# Editing a minibinder against acid phosphatase

Target, acid phosphatase: MKAVRLTLICHGLTDAQRLGRMACPDDALVALPSAAELMADYTQVVSAPERRTLDTAGVLGDQVMSEPALADADLGRWQGLTLKQLQREQPDALAQWLSDPYSASHGGESLAQLSERVAAWLAAFNSPGSTLAVTHPQVIRAVLGQLLDCPLAALQRIDVLPLAKLQLSFNGQWRVRLL

Starting binder: SLEERLEAAAREFLEKYRELREKYKDNDDPDELAAKLGDIVLEVKRNHPSLSSEELAERFAEALAATGDPSAFSPFGFDNAEELGLHFRFLFLQ

Predicted complex (target, then binder):
Amino acid sequence: MKAVRLTLICHGLTDAQRLGRMACPDDALVALPSAAELMADYTQVVSAPERRTLDTAGVLGDQVMSEPALADADLGRWQGLTLKQLQREQPDALAQWLSDPYSASHGGESLAQLSERVAAWLAAFNSPGSTLAVTHPQVIRAVLGQLLDCPLAALQRIDVLPLAKLQLSFNGQWRVRLL
Amino acid sequence: SLEERLEAAAREFLEKYRELREKYKDNDDPDELAAKLGDIVLEVKRNHPSLSSEELAERFAEALAATGDPSAFSPFGFDNAEELGLHFRFLFLQ
Repeated sequence: MKAVRLTLICHGLTDAQRLGRMACPDDALVALPSAAELMADYTQVVSAPERRTLDTAGVLGDQVMSEPALADADLGRWQGLTLKQLQREQPDALAQWLSDPYSASHGGESLAQLSERVAAWLAAFNSPGSTLAVTHPQVIRAVLGQLLDCPLAALQRIDVLPLAKLQLSFNGQWRVRLL
Repeated sequence: SLEERLEAAAREFLEKYRELREKYKDNDDPDELAAKLGDIVLEVKRNHPSLSSEELAERFAEALAATGDPSAFSPFGFDNAEELGLHFRFLFLQ
């Protein structure tokens, strides 16, 4: 069996995050990371389709393949709204979204729906060598949930900071590699 | 103990908060100031990886409220500790 390694990296910090705004696909990074902050040993790079992930991956200078399955949850009509607006104007909807991974109060994609497409992507993933995948906190959480058979609500207890890494290897079964 | 570690993180946060307030005392852009406050939260979280984001967010908001400073929240565009605490937690949810 050929060796398969997959490293998932969270995108860099965005201005939207600092401002407490719900994510938009075109959100800009505060600053580009250095290539050294990402990873040196890889055979291919994939990225979620959003600007924040593509710009993060772009510092490597290699060809980056866009992978829609690694996209963040579609936040629907909440895109660009501030957390303050949601808390003041839609407090029950916000509370439900924070506690119920099947909620899609915003009209977009629930965390459960995101988790389903990420699980399908992971099940089909068989690229030999070392893949670096630049993606989002919720995708990283979804991968861990799939590997560890963890309830969706519990995944929100995992803090994923900008540029955090999840390293995986596959040899008949996915294994998480702690660094 | 957990309380001792949270107290240490809160002291580090307040020190950086006071530095921020002095450095940007003439700035009246609440969004920019809130963003810079978020930078401090992320830095302190990195310095205290064993403390959860939820514990830190709550404790930081409480620490600001406990200063008794009537202007602890409004320059950043927040009405109270609850709004600020949620803002801090959000940095780690998304």

All structures and outcomes here were computed predictions, and none was checked by experiment.

## Helix 2 of the binder

Round 1. Modeling suggested that, upon D39Y, the binder lost a great deal of affinity for the target. In the starting design, Asp39 on the binder's second helix lay against target Arg18 and formed a salt bridge with it. Tyr39 held no steady contact with the target. Elsewhere, binder Lys36 was no longer close to target Arg18, and binder Leu86 came away from target Leu83. A neutral ring cannot replace a carboxylate as the charge partner of an arginine, which probably accounted for much of the loss. The starting design remained the incumbent, the best design so far.

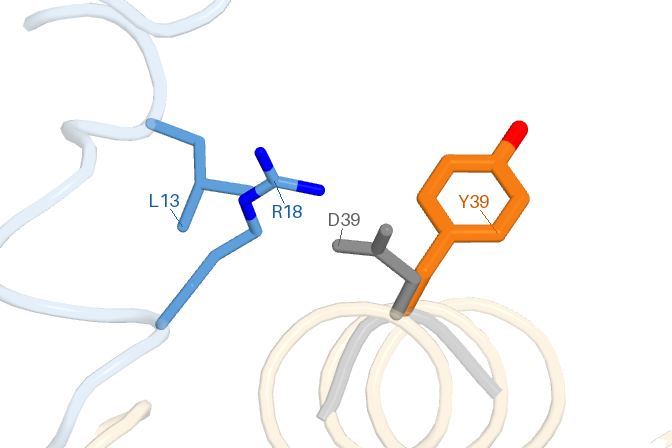
D39Y with target Leu13 and Arg18, showing the old side chain in gray, the new one in orange and the target's residues in blue. These views use one predicted model apiece and draw its polar contacts as dashes; the text counts only contacts that most of the models share.

Round 2. The complex with the binder bearing L42A was predicted to be far looser than with the incumbent. Binder Leu42, one turn along from Asp39, had rested against target Leu13, and alanine did not keep that contact. Binder Lys36 again lost its proximity to target Arg18. Two leucines in contact shield each other's nonpolar surface from water, and a lone methyl group was presumably too short to do so. Leu42 stayed.

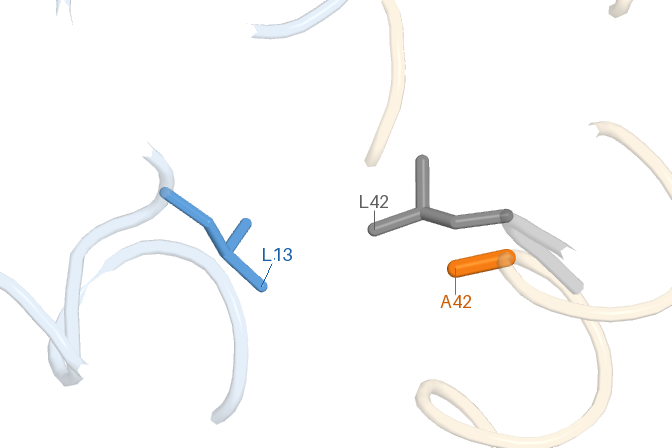
L42A with target Leu13.

Round 3. The binder was modified through E32D, and its predicted affinity held steady. Neither glutamate nor aspartate at this helix 2 position made a lasting contact with the target. Shortening the side chain while keeping its charge apparently left the interface undisturbed, and the edit was not carried forward.

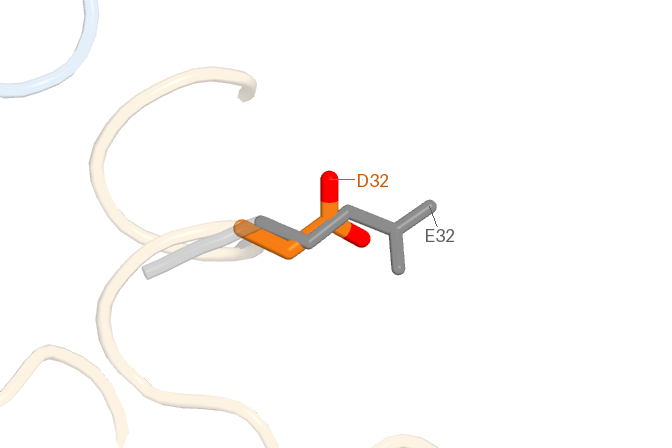
E32D, with no target residue close enough to be drawn.

## The loop before helix 4

Round 4. The D79E variant was set against the incumbent, and its modelled binding was about the same. Asp79 in the binder's loop had formed a salt bridge with target Arg88, whereas Glu79 touched that arginine without the bridge. This particular ion pair therefore seemed dispensable, perhaps because the negative charge remained nearby and binder Glu83 also paired with the same arginine. The incumbent kept Asp79.

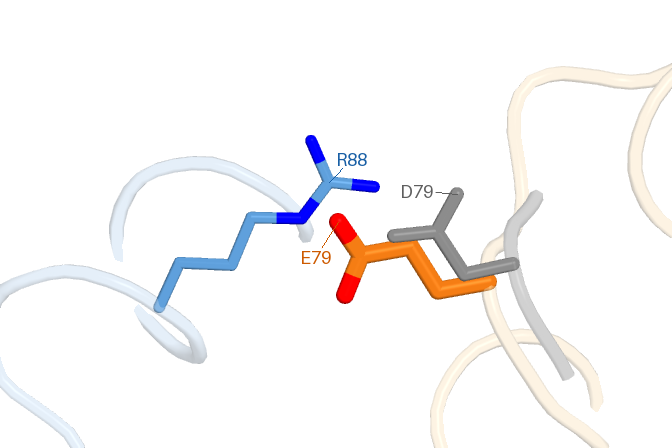
D79E with target Arg88.

Round 5. Entry for the F78E variant. Predicted verdict: impaired binder. Binder Phe78 had leaned on target Lys84, while Glu78 found no steady partner. A new hydrogen bond from the backbone of binder Ala35 to target Arg18 did not make up the difference. Although glutamate might seem a natural match for lysine, no salt bridge appeared. Lysine also has a long hydrocarbon stem, and an aromatic ring lying against it was probably the more useful arrangement here. The edit was dropped.

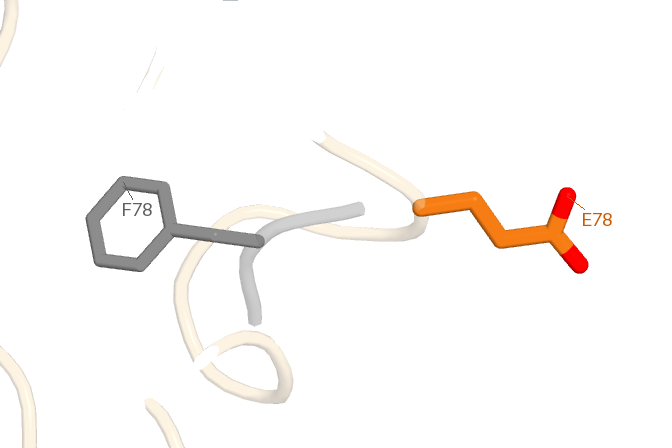
F78E, with the old binder laid onto the new pose and no target residue close enough to be drawn.

## Around target Arg18 and Leu19

Round 6. Modeling suggested that, upon H87Y, the binder retained roughly the same affinity. His87, on the binder's fourth helix, had sat against target Leu19. Tyr87 instead hydrogen-bonded to the backbone of target Arg18 and lay against target Gly20. Meanwhile, the backbone of binder Leu93 lost its hydrogen bond to target Gln138, and binder Lys36 was no longer near the like charge of target Arg18. The gains and losses may have cancelled, and His87 was retained.

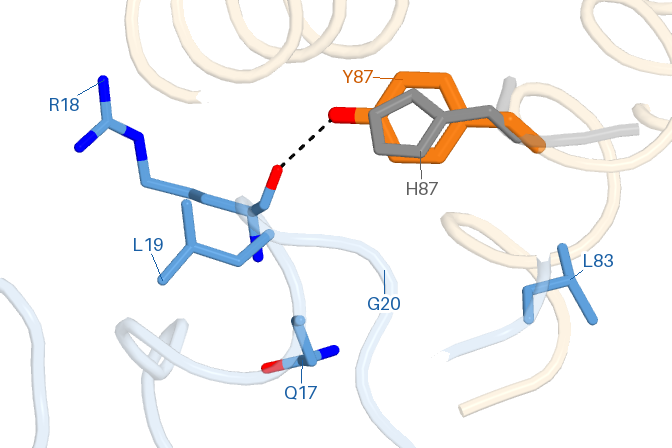
H87Y with target Gln17, Arg18, Leu19, Gly20 and Leu83.

Round 7. With A35E, the computed complex was much looser than with the incumbent. The small Ala35 on binder helix 2 had fitted against target Arg18. Glu35 touched both that arginine and target Leu19, but formed no salt bridge. The wider contact did not itself explain the loss. One possibility was that a larger, charged side chain crowded a close approach between the proteins without gaining a charge partner. The edit was discarded.

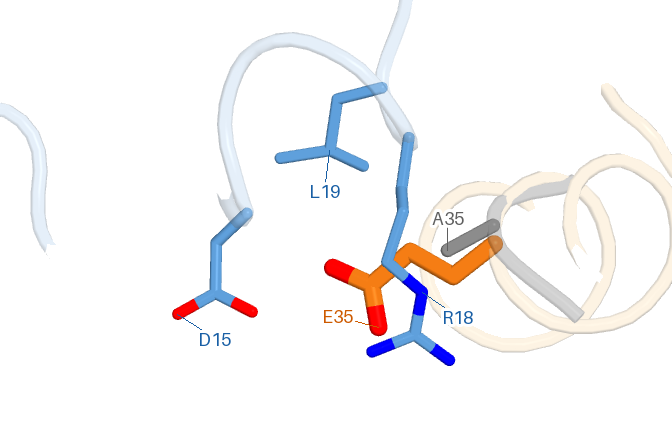
A35E with target Asp15, Arg18 and Leu19.

Round 8. The binder was altered through H87D, and its predicted affinity fell. The contact of binder His87 with target Leu19 disappeared, and Asp87 only grazed target Gly20 and Leu83. Binder Leu91 gained a contact with target Gln17, while binder Phe90 lost one with target Arg21. Together with the tolerated tyrosine, this suggested that position 87 suited a ring able to reach the target better than a short, charged side chain. The incumbent was unchanged.

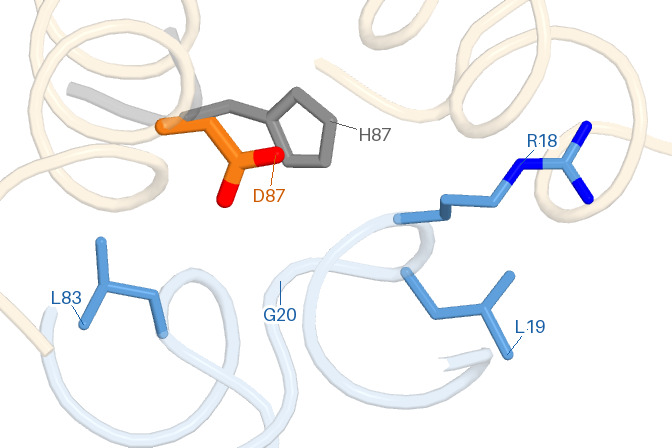
H87D with target Arg18, Leu19, Gly20 and Leu83.

## Helix 3 and target Asp159

Round 9. The S53G variant was compared with the incumbent, and its predicted binding was superior. Ser53 on binder helix 3 had hydrogen-bonded to target Asp159 through both its backbone and its side chain. Gly53 kept only the backbone bond, so the contacts alone did not explain the gain. Removing the side chain may have let the backbone meet the carboxylate more comfortably. S53G was carried forward, and this variant became the incumbent.

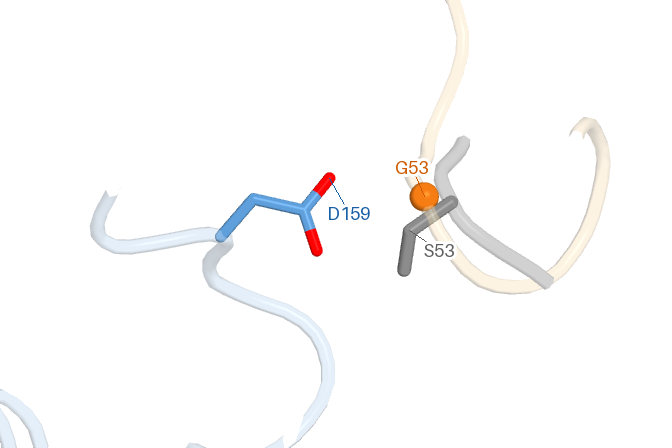
S53G with target Asp159.

## Along the target stretch from Asp15 to Met22

Round 10. Entry for D31H, made on the new incumbent. Computed verdict: impaired binder. Asp31 on binder helix 2 had brushed target Leu19 and Arg21, whereas His31 brushed only the leucine. Binder Phe78 also lost its contact with target Lys84. That distant change, or the removal of a negative charge near an arginine, could have been responsible, though such faint local contacts left the cause uncertain. Asp31 stayed.

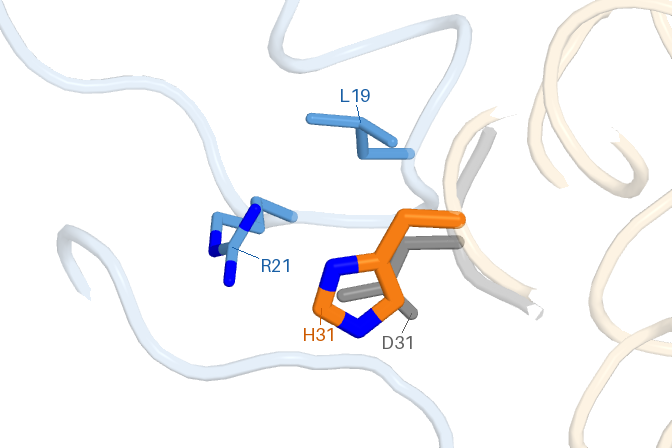
D31H with target Leu19 and Arg21.

Round 11. Modeling suggested that, upon F90G, the binder gained affinity for the target. Phe90 on binder helix 4 had pressed against target Gly20, Arg21, Met22 and Leu83, while Gly90 scarcely reached the last of these. The binder's C-terminal end, however, gained contacts. Its Leu93 settled against target Leu98, and its Gln94 lay against target Met22 and hydrogen-bonded to the backbone of target Ala23, a bond also seen in the starting design. The bulky ring may have kept these neighbours from seating well, despite its own extensive contacts. F90G joined S53G in the incumbent.

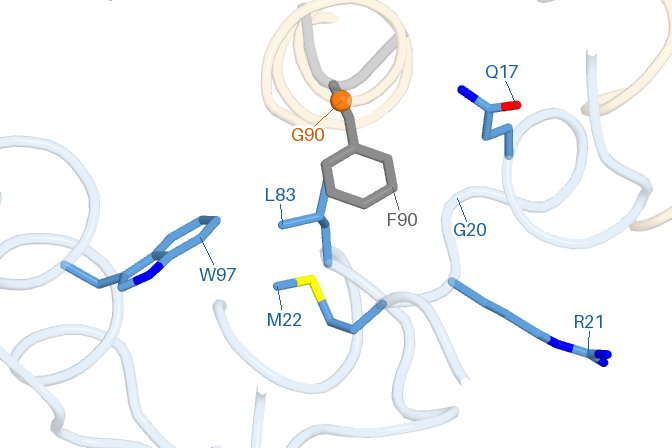
F90G with target Gln17, Gly20, Arg21, Met22, Leu83 and Trp97.

Round 12. The complex with the binder bearing A35Y was expected to be far looser than with the incumbent. Where binder Ala35 had touched only target Arg18, Tyr35 contacted target Asp15, Arg18 and Leu19, and hydrogen-bonded to the first two. As with glutamate at this position, added contacts came with a much poorer prediction. Two chemically different replacements pointed to size as the likely problem, with anything bulky perhaps disturbing how helix 2 lay on the target. Ala35 was kept.

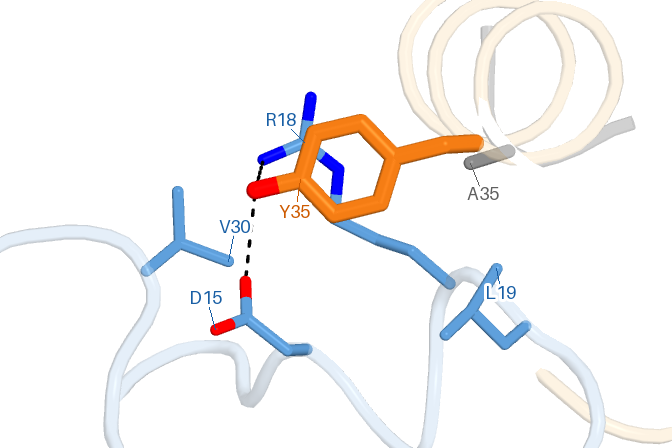
A35Y with target Asp15, Arg18, Leu19 and Val30.

## Helices 1 and 3 of the binder

Round 13. The binder was modified through K23E, and its computed affinity stayed about level. Position 23 lay on binder helix 1, where neither lysine nor glutamate engaged the target steadily. Even a charge reversal seemed to matter little away from the interface, and it was not adopted.

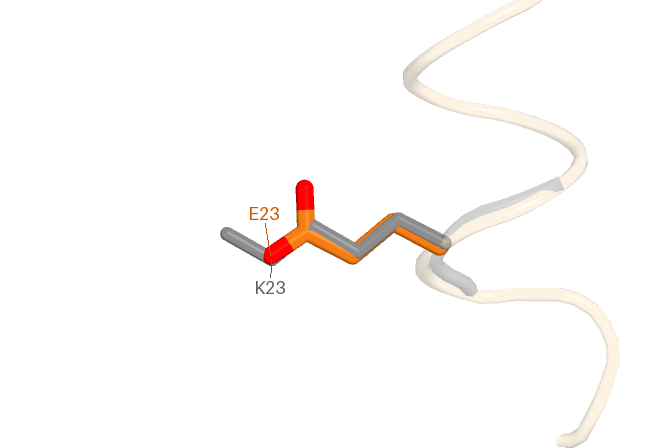
K23E, with no target residue near enough to be drawn.

Round 14. The L6Y variant was set against the incumbent, and its predicted binding was essentially indistinguishable. Leu6, early in binder helix 1, had no stable contact with the target, and Tyr6 made none either. The larger aromatic side chain was apparently accommodated without benefit, so Leu6 remained.

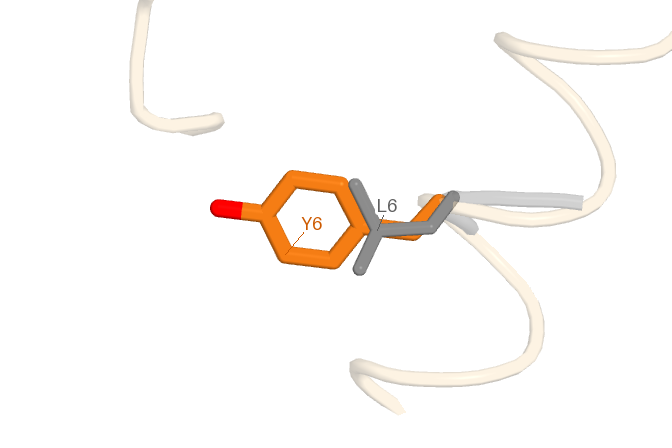
L6Y, with no target residue close enough to be shown.

Round 15. Entry for the G53Y variant. Predicted verdict: severely impaired binder. Tyr53 preserved the backbone hydrogen bond that binder Gly53 had made to target Asp159, and it also lay against that aspartate. The backbone of binder Leu91 gained a hydrogen bond to target Gln17. These additions did not account for the loss, but a ring beside the carboxylate could have crowded it or screened it from water. Across the residues tried here, predicted binding worsened with size, from glycine to serine to tyrosine. Gly53 stayed.

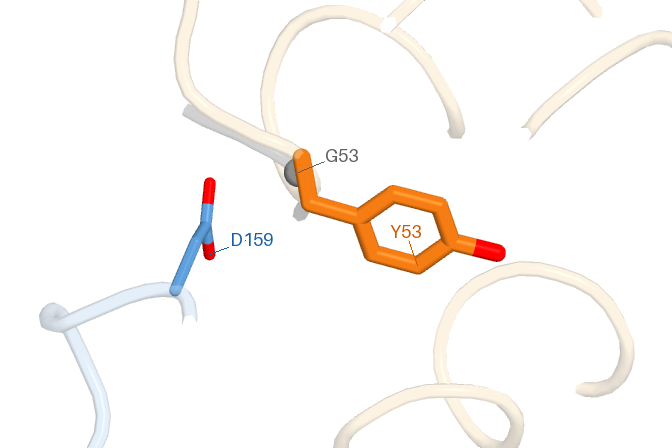
G53Y with target Asp159.

Round 16. Modeling suggested that, upon E15A, the binder kept about the same affinity. Neither Glu15 nor Ala15 on binder helix 1 made a persistent contact with the target, consistent with this helix lying outside the interface. The edit was not carried forward.

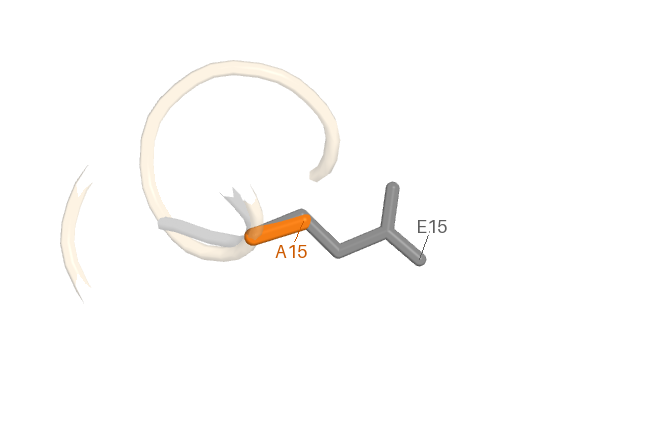
E15A, with no target residue close enough to be drawn.

## The whole interface

The best design overall carried S53G and F90G. It was predicted to bind far better than the starting design, and its interface was modelled with confidence.

Final binder: SLEERLEAAAREFLEKYRELREKYKDNDDPDELAAKLGDIVLEVKRNHPSLSGEELAERFAEALAATGDPSAFSPFGFDNAEELGLHFRGLFLQ

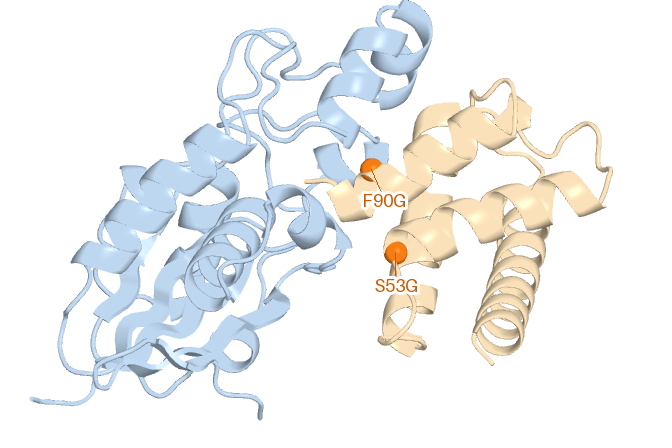
The whole final complex, with the target in pale blue, the binder in pale orange and the side chains that differ from the start as orange spheres.

On binder helix 2, the predictions favored a small Ala35 and an acidic Asp39 against target Arg18, with a full-sized hydrophobic Leu42 reaching target Leu13. They preferred aromatic Phe78 to glutamate against target Lys84, and a ring at binder position 87, either histidine or tyrosine, near target Leu19. At binder positions 53 and 90 they favored glycine, apparently to give the backbone access to target Asp159 and to let binder Leu93 and Gln94 settle against target Leu98 and Met22.

The final model also held salt bridges from binder Lys45 to target Asp159 and from binder Asp79 and Glu83 to target Arg88. Binder Leu86 lay against target Leu83 and Gln87, and binder Phe92 against target Leu161, with a backbone hydrogen bond to target Arg141. Of these binder positions only 79 was edited, and it tolerated glutamate.

The predictions disfavored bulk at binder positions 35 and 53, tyrosine in place of the acid at 39, a shortened side chain at 42, acids at 78 and 87, and histidine at 31. The helix 1 edits made little difference. Overall, they favored a close fit that preserved the key charged and hydrophobic partners, and extra contacts alone were no sign of tighter predicted binding.